Client: The target is a helix-hairpin-helix domain-containing protein from Leuconostoc.

Target sequence: MPSHVSNHAADQKQVDQKQGNRAEHTETKVLIDIKGAVKQPGVYDVSQQPRLQAAVAKAGGLTDQAEILTINLAQKLTDGQMVYIPTKGEHLSEQAPSASQAQKDKVNLNTATVAELQTLEGIGEKKAEQIIAYREANGGFKQISDLKAVSGIGEKRFETLKDSLTV

Starting minibinder: DYYYVMRVRELLKDALDQIEEDYLESGDEEAMEAIVKVNETMVNIFIKQYLPNDPELAREVREMFERMVREMKERVRRKAGQ

Predicted starting complex, target first:
């Protein structure tokens, strides 16, 4: 339809909807950085389906070089996450010393070891020990937000960690 | 080759269970088909990398994937029809 009258109405409605989008942003934005054996590495918005397979779809699919037995396409993704798709024969075990804890499993605050806690972003050995000390002193965590009671873990750090936590 | 086929079967099952769940919430068939295509590509890569000299097992793996997708779509149809 090349008519400007019809195009104006349709274009104006689409533009008006986009310009008038002042709805409260309660949806969590999930941008991920996907690298490695995908056809188009880059940053992608997977907010509607925050799973690795959606990110891979947006990246044009896996390359023929992908090491497919090491990836979990159903993996839940969180905002700001970097995901690396390894190439066949690539040695990655040292980068992820506990591959089972990579992205699939949440860290349980009440049962985690120091090593498991250190897999959390920004949590080193000293912070992990402080988390365990809090756990022992308080009889465990009742909810994941109790983590904010640990010294050095405030609202901002908790927000980055909360999708990786469970009790 | 038996070990690798079991491994890829588990990966596909986890992926297809997630596709099924997402579709039941969203009704977005285009998104479901795009993600099914990603999993089909993974099967093709698996066959090329792990079964290059075993065309009969490669056929069995592809048929397994096709069955898994068909069964997932049947479950979706039944659940959406309720």
């Amino acid at each position: 339809m090349p008519s400007h009258v019809s195009n104006h109405a349709a274009d104006q409605k689409q533009v008006d909807q986009k310009q008038g989008n002042r709805a409260e942003h309660t949806e969590t934005k999930v941008l991920i950085d996907i690298k490695g054996a995908v056809k188009q590495p880059g940053v992608y918005d997977v907010s509607q389906q925050p799973r690795l397979q959606a990110a891979v779809a947006k990246a044009g699919g896996l390359t023929d070089q992908a090491e497919i037995l090491t990836i979990n396409l159903a993996q839940k993704l969180t905002d700001g996450q970097m995901v690396y798709i390894p190439t066949k024969g690539e040695h990655l075990s040292e980068q992820a010393p506990s591959a089972s804890q990579a992205q699939k499993d949440k860290v349980n605050l009440n049962t985690a070891t120091v090593a498991e806690l250190q897999t959390l972003e920004g949590i080193g050995e000293k912070k992990a020990e402080q988390i365990i000390a809090y756990r022992e002193a308080n009889g465990g965590f009742k909810q994941i937000s109790d983590l904010k009671a640990v010294s050095g873990i405030g609202e901002k750090r908790f927000e980055t960690l909360k999708d990786s936590l469970t009790v | 080759d038996y070990y690798y086929v079991m491994r890829v079967r588990e990966l596909l099952k986890d992926a297809l269970d997630q596709i099924e769940e997402d579709y039941l919430e969203s009704g977005d068939e285009e998104a479901m088909e795009a993600i099914v295509k990603v999993n089909e590509t993974m099967v093709n890569i698996f066959i090329k990398q792990y079964l290059p000299n075993d065309p009969e097992l490669a056929r069995e793996v592809r048929e397994m994937f096709e069955r898994m997708v068909r069964e997932m779509k049947e479950r979706v149809r039944r659940k959406a029809g309720q």

Consultant: Every structure and binding outcome here is predicted rather than measured.

Client: In the first trial, how does the binder change Val38→Ile affect affinity?

Consultant: It is predicted to lower it. Val38, on the binder's second helix, nestles against target Val56, Ala57 and Leu73. Isoleucine loses Leu73, and binder Met42 loses target Leu62, suggesting that even one extra carbon disturbs the fit. The starting sequence remains the working design.

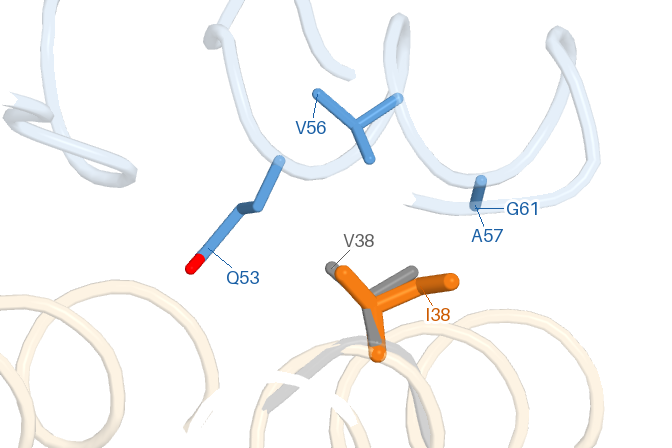
Val38→Ile near target Gln53, Val56 and Ala57, with the old binder laid onto the new pose, the old side chain gray, the new one orange and target residues blue. In every panel, a dashed line is a polar contact in that particular model; some don't hold up in repeat predictions, and the text doesn't count them.

Client: Is the Val38→Asn variant predicted to bind less well than the working design?

Consultant: Yes, much weaker binding is predicted. Asparagine only grazes the patch that valine fills, and binder Gln18 and Asn39 lose their hydrogen bonds to target Arg51 and Gln53, respectively. A polar amide probably suits this hydrophobic surface poorly.

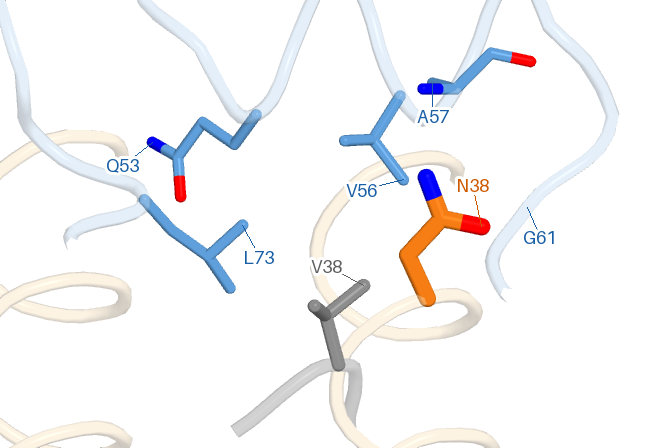
Val38→Asn beside target Val56, Ala57 and Leu73.

Client: Predict the direction in which Tyr50→Leu shifts affinity.

Consultant: Neither direction; predicted affinity is about the same. On the second helix, leucine keeps tyrosine's contact with target Leu69 but cannot hydrogen-bond to target Glu67. Binder Leu11 and Met42 also lose their respective contacts with target Leu69 and Leu62, apparently at little net cost. Tyr50 stays.

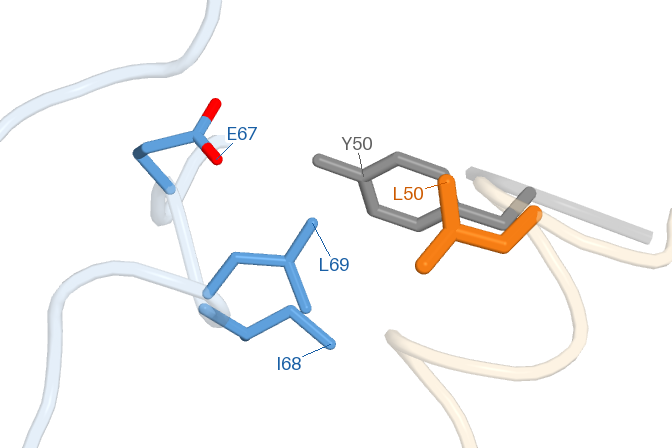
Tyr50→Leu beside target Glu67, Ile68 and Leu69.

Client: Tighter or looser binding after Asp1→Ser/Gln49→Arg in the binder?

Consultant: Tighter, by prediction, and both changes enter the working design. Position 1, at the binder's tip, has no steady target contact before or after. On the second helix, Arg49 keeps glutamine's hydrogen bonds to the backbone of target Asp64 and Ala66 and still rests against target Lys88, now bringing like charges together. Binder Met42 and Ile45 lose target Leu62, and binder Lys48 loses its salt bridge to target Asp64. These contacts don't explain the gain, and neither change can take sole credit.

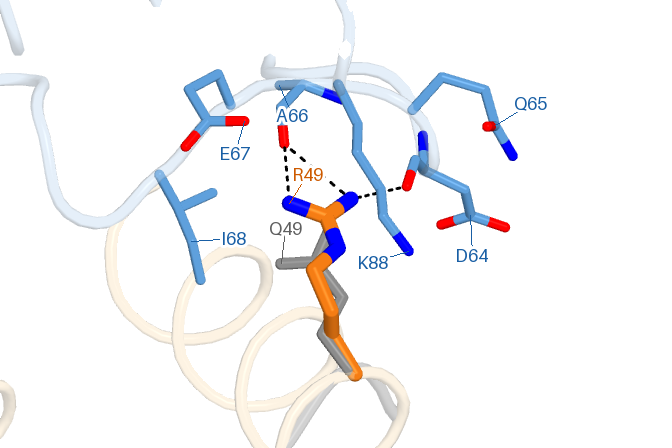
Binder Gln49→Arg near target Asp64, Ala66 and Lys88, with the old binder laid onto the new pose.

Client: What does Arg49→Val do to affinity?

Consultant: It is expected to leave it about unchanged. Valine still touches target Lys88 but gives up the backbone hydrogen bonds, while binder Tyr50 gains one to target Glu67. That bond and relief from charge repulsion may offset the loss. Arginine seems dispensable, though it stays in the working design.

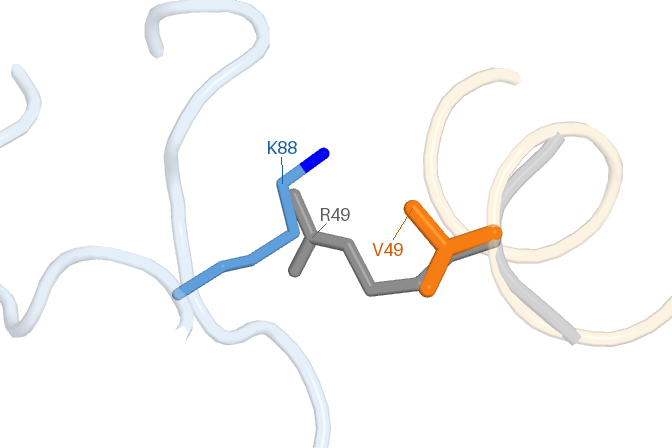
Arg49→Val beside target Lys88, with the old binder overlaid on the new pose.

Client: Is Ala15→Thr expected to weaken binding?

Consultant: Yes, weaker binding is expected. This first-helix position keeps its backbone hydrogen bond to target Gln53, and threonine adds packing against target Gln53, Leu73 and Ala74. More contact need not help: the branched, polar side chain may crowd the site, and it generally favors helices less than alanine. Ala15 stays.

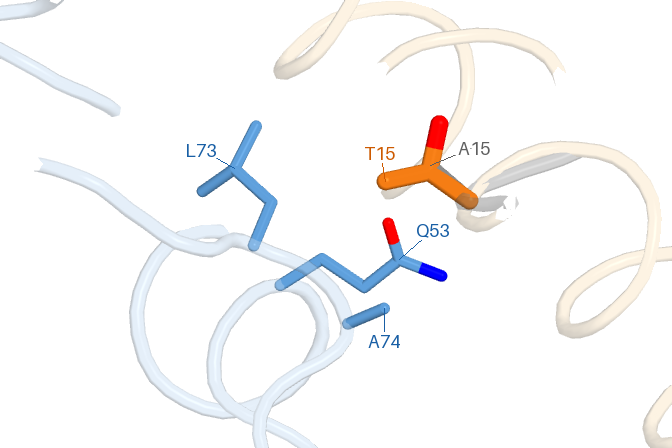
Ala15→Thr near target Gln53, Leu73 and Ala74, with the old binder overlaid on the new pose.

Client: Which way does Ala31→His/Asn39→Met move affinity?

Consultant: Neither way; computed binding is comparable. Both sit on the second helix. Where alanine hardly reaches target Gln49, His31 hydrogen-bonds to it and also lies against target Ala54. Met39 gives up asparagine's hydrogen bond to target Gln53 and only brushes target Leu73. Binder Ala15 loses its bond to that glutamine too, and nearby packing rearranges. Gains and losses may cancel, and neither change is kept.

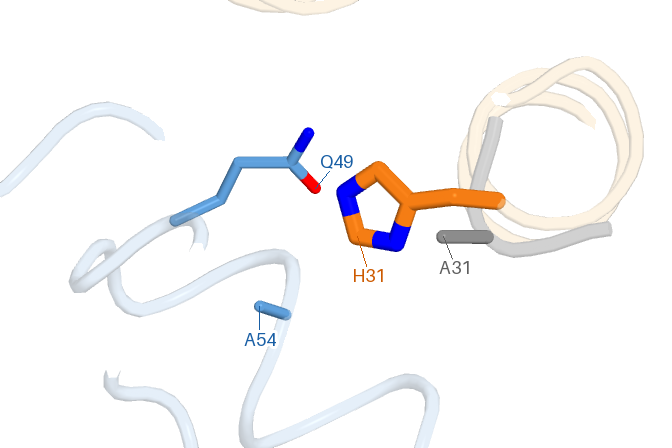
Ala31→His beside target Gln49 and Ala54.

Client: Tighter or looser after binder Asn53→Asp?

Consultant: Neither, really, in the prediction. This loop position makes no lasting target contact as either residue, so the added charge probably has little to act on. The working design keeps asparagine.

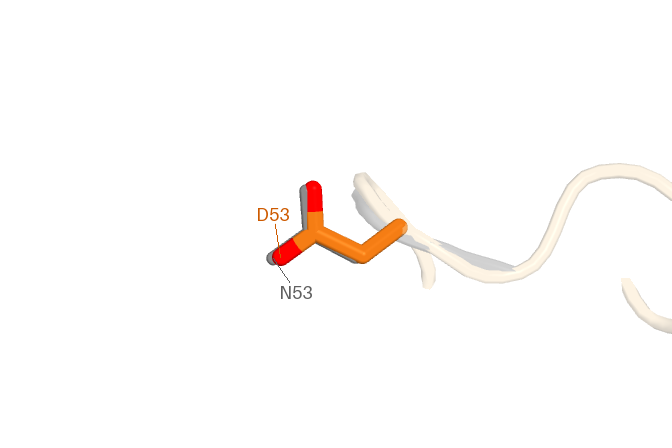
Binder Asn53→Asp, with the old binder overlaid on the new pose and no target residue close enough to draw.

Client: How does Ile45→His change affinity?

Consultant: It is predicted to lower it sharply. Ile45, on the second helix, lies against target Asp64 and Ile68. With histidine, the binder cannot be placed reliably, so its new contacts are uncertain. A polar ring may be a poor substitute for an aliphatic side chain here. Ile45 stays.

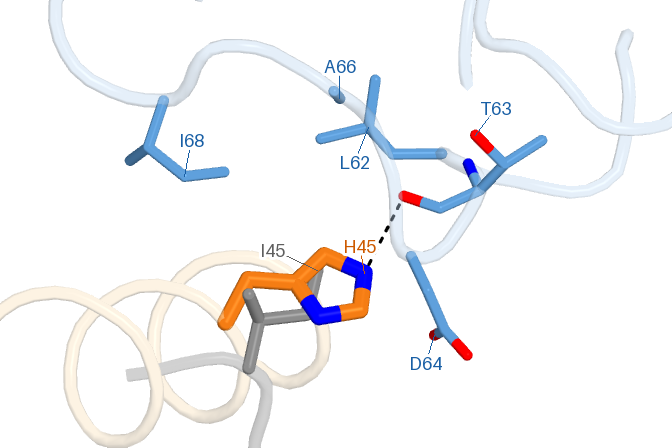
Ile45→His near target Leu62, Asp64 and Ile68.

Client: Would the Val38→Leu variant be expected to bind less well than the working design?

Consultant: Yes, weaker binding is predicted. Leucine keeps target Val56 and Leu73 and reaches target Gln53 and Leu62, but leaves target Ala57. Binder Ile35 loses target Ala54, and binder Asn39 loses its hydrogen bond to target Gln53. Taken with isoleucine and asparagine, this suggests a site that favors a side chain both small and hydrophobic. Valine stays.

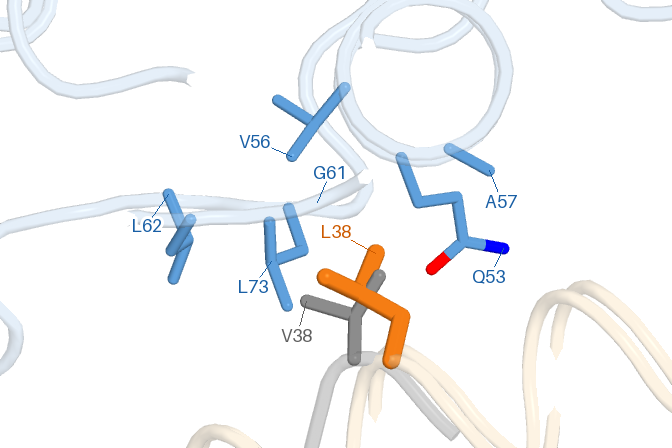
Val38→Leu among target Gln53, Val56, Leu62 and Leu73.

Client: Predict which way Gln18→Tyr shifts affinity.

Consultant: Neither way; affinity is expected to hold. On the first helix, glutamine both hydrogen-bonds to and leans on target Arg51. Tyrosine drops the bond, keeps the packing and reaches target Ala74, which looks like an even exchange. Gln18 is retained.

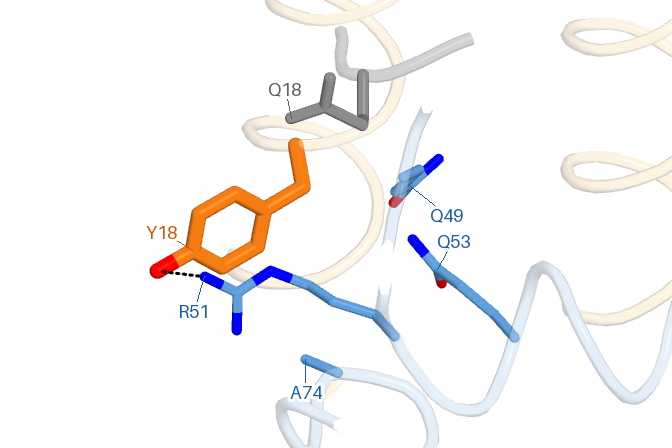
Gln18→Tyr near target Arg51, Gln53 and Ala74.

Client: Tighter or looser binding after Leu11→Tyr?

Consultant: Looser, as modelled. Leu11, on the first helix, rests on target Leu69. Tyrosine instead meets target Leu73 and hydrogen-bonds to the backbone there and at target Ile71. Binder Met42 also gains target Ile71, but binder Tyr4 loses target Leu69. The new bonds may not repay the cost of fitting a larger ring and burying its hydroxyl. Leu11 stays.

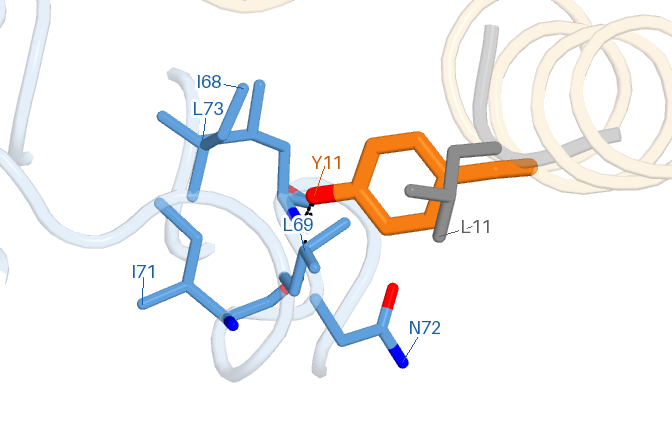
Leu11→Tyr beside target Leu69, Ile71 and Leu73.

Client: How does Asp14→Pro affect affinity?

Consultant: It is predicted to raise it, and Pro14 joins the working design. Either residue only skims target Ala74 from the first helix, and binder Tyr4 loses its contact with target Leu69, so the contacts offer no explanation. Removing a charge or subtly bending the helix might help, but proline usually destabilizes helices, so this is no general recipe.

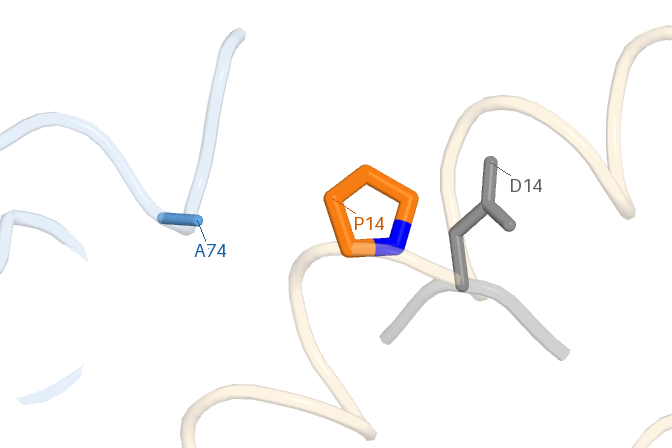
Asp14→Pro near target Ala74.

Client: Is weaker binding expected from Ile19→Tyr?

Consultant: Yes, far weaker binding is expected. In the working design, this first-helix isoleucine lightly touches target Gln53. Tyrosine settles against target Gln49, which binder Asp22 loses. Binder Ile35 also loses target Ala54, and binder Asn39 its bond to target Gln53. The large ring seems to disrupt its neighbors, despite gains elsewhere that include a salt bridge from binder Lys48 to target Asp64. Ile19 stays.

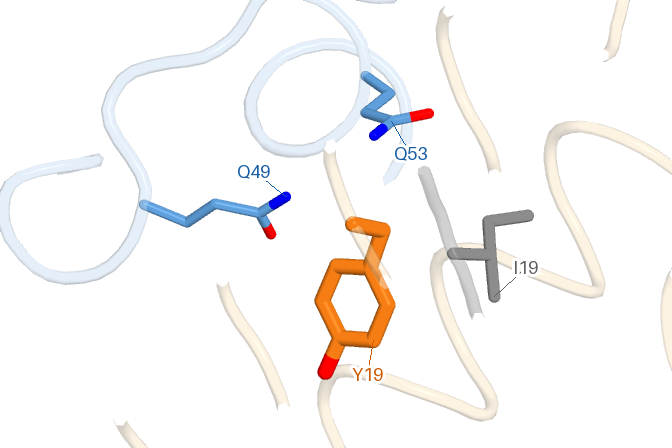
Ile19→Tyr beside target Gln49 and Gln53.

Client: In which direction does Arg7→Met shift affinity?

Consultant: Neither; predicted affinity is similar. Arg7, on the first helix, hydrogen-bonds to the backbone of target Leu69, whereas methionine makes only glancing contact. That bond appears to add little net benefit, perhaps because water competes for it. The working design keeps Arg7.

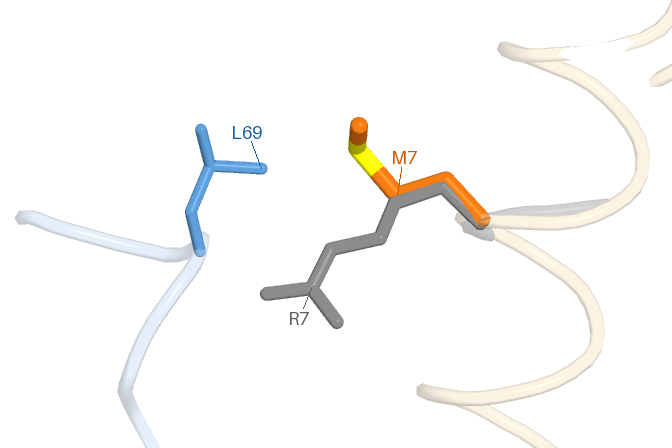
Arg7→Met beside target Leu69, with the old binder overlaid on the new pose.

Client: Tighter or looser after Ile45→Asn?

Consultant: Looser, by prediction. Asparagine stays against target Asp64 and hydrogen-bonds to the backbone of target Thr63, but loses target Ile68, and the binder shifts. Binder Thr41 meets target Leu62, while binder Arg49 swaps its backbone hydrogen bonds for salt bridges to target Glu67 and Glu116. Together with the histidine trial, this suggests that hydrophobic packing at position 45 helps seat the helix. Isoleucine is retained.

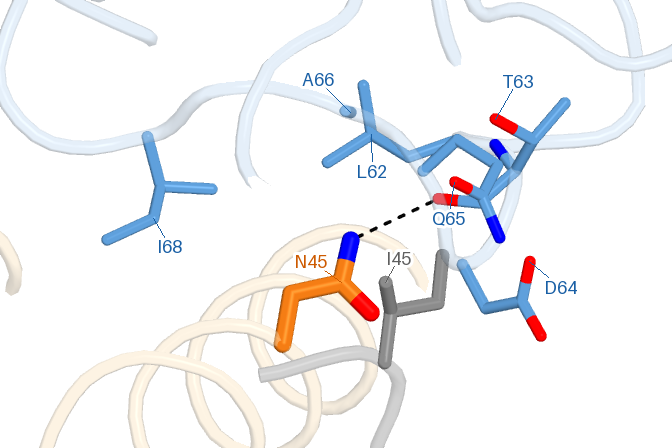
Ile45→Asn near target Thr63, Asp64 and Ile68.

Client: How does Ile35→Thr change affinity?

Consultant: It is expected to raise it, and Thr35 enters the working design. On the second helix, threonine lies against target Gln53 and Ala54 just as isoleucine does, while binder Ile19 now packs against that glutamine. A smaller, more polar side chain may suit this partly polar spot and let its neighbor settle, though no new hydrogen bond appears.

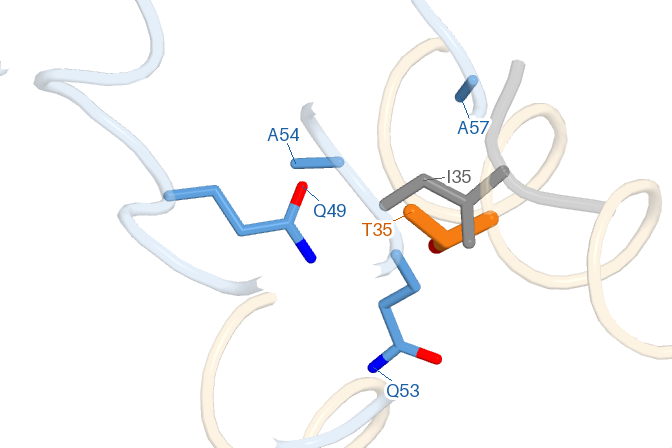
Ile35→Thr near target Gln49, Gln53, Ala54 and Ala57.

Client: Which design comes out best overall?

Consultant: The one carrying Asp1→Ser/Asp14→Pro/Ile35→Thr/Gln49→Arg. It is predicted to bind far better than the start, with a confidently modelled interface. In that complex, binder Ser1 hydrogen-bonds to target Glu136, and binder Tyr3 lies against target Asn110 and Arg135, though no trial isolates the value of these contacts.

Final sequence: SYYYVMRVRELLKPALDQIEEDYLESGDEEAMEATVKVNETMVNIFIKRYLPNDPELAREVREMFERMVREMKERVRRKAGQ

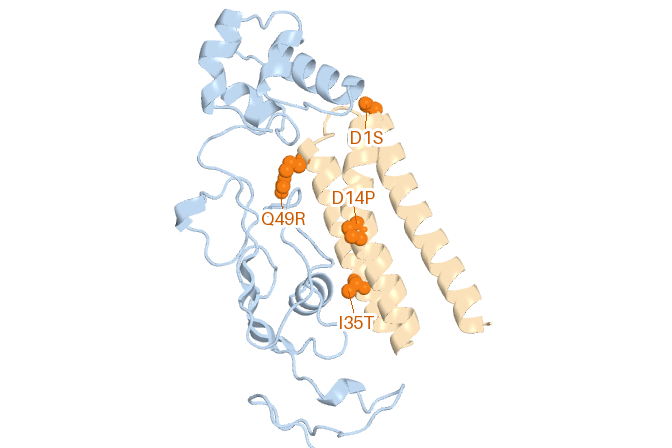
The final complex, with the target pale blue, the binder pale orange and side chains that differ from the start as orange spheres.

Client: What does this target want from a binder?

Consultant: The predictions favor closely fitted hydrophobic side chains: binder Val38 against target Val56, Ala57 and Leu73, binder Ile45 against target Ile68, and binder Leu11 against target Leu69. Binder Met42 and Phe46 line the same surface, though neither is varied. Around target Gln53, the predictions favor alanine at binder position 15, isoleucine over tyrosine at 19 and threonine over isoleucine at 35. Pro14 and the Ser1/Arg49 pair are favored too, for unclear reasons.

Binder positions 7, 18, 49 and 50 are more forgiving, each giving up hydrogen bonding at little predicted cost. The changes to avoid, by these predictions, are polar residues at 38 or 45 and extra bulk at 11, 15, 19 or 38, even when they bring new contacts.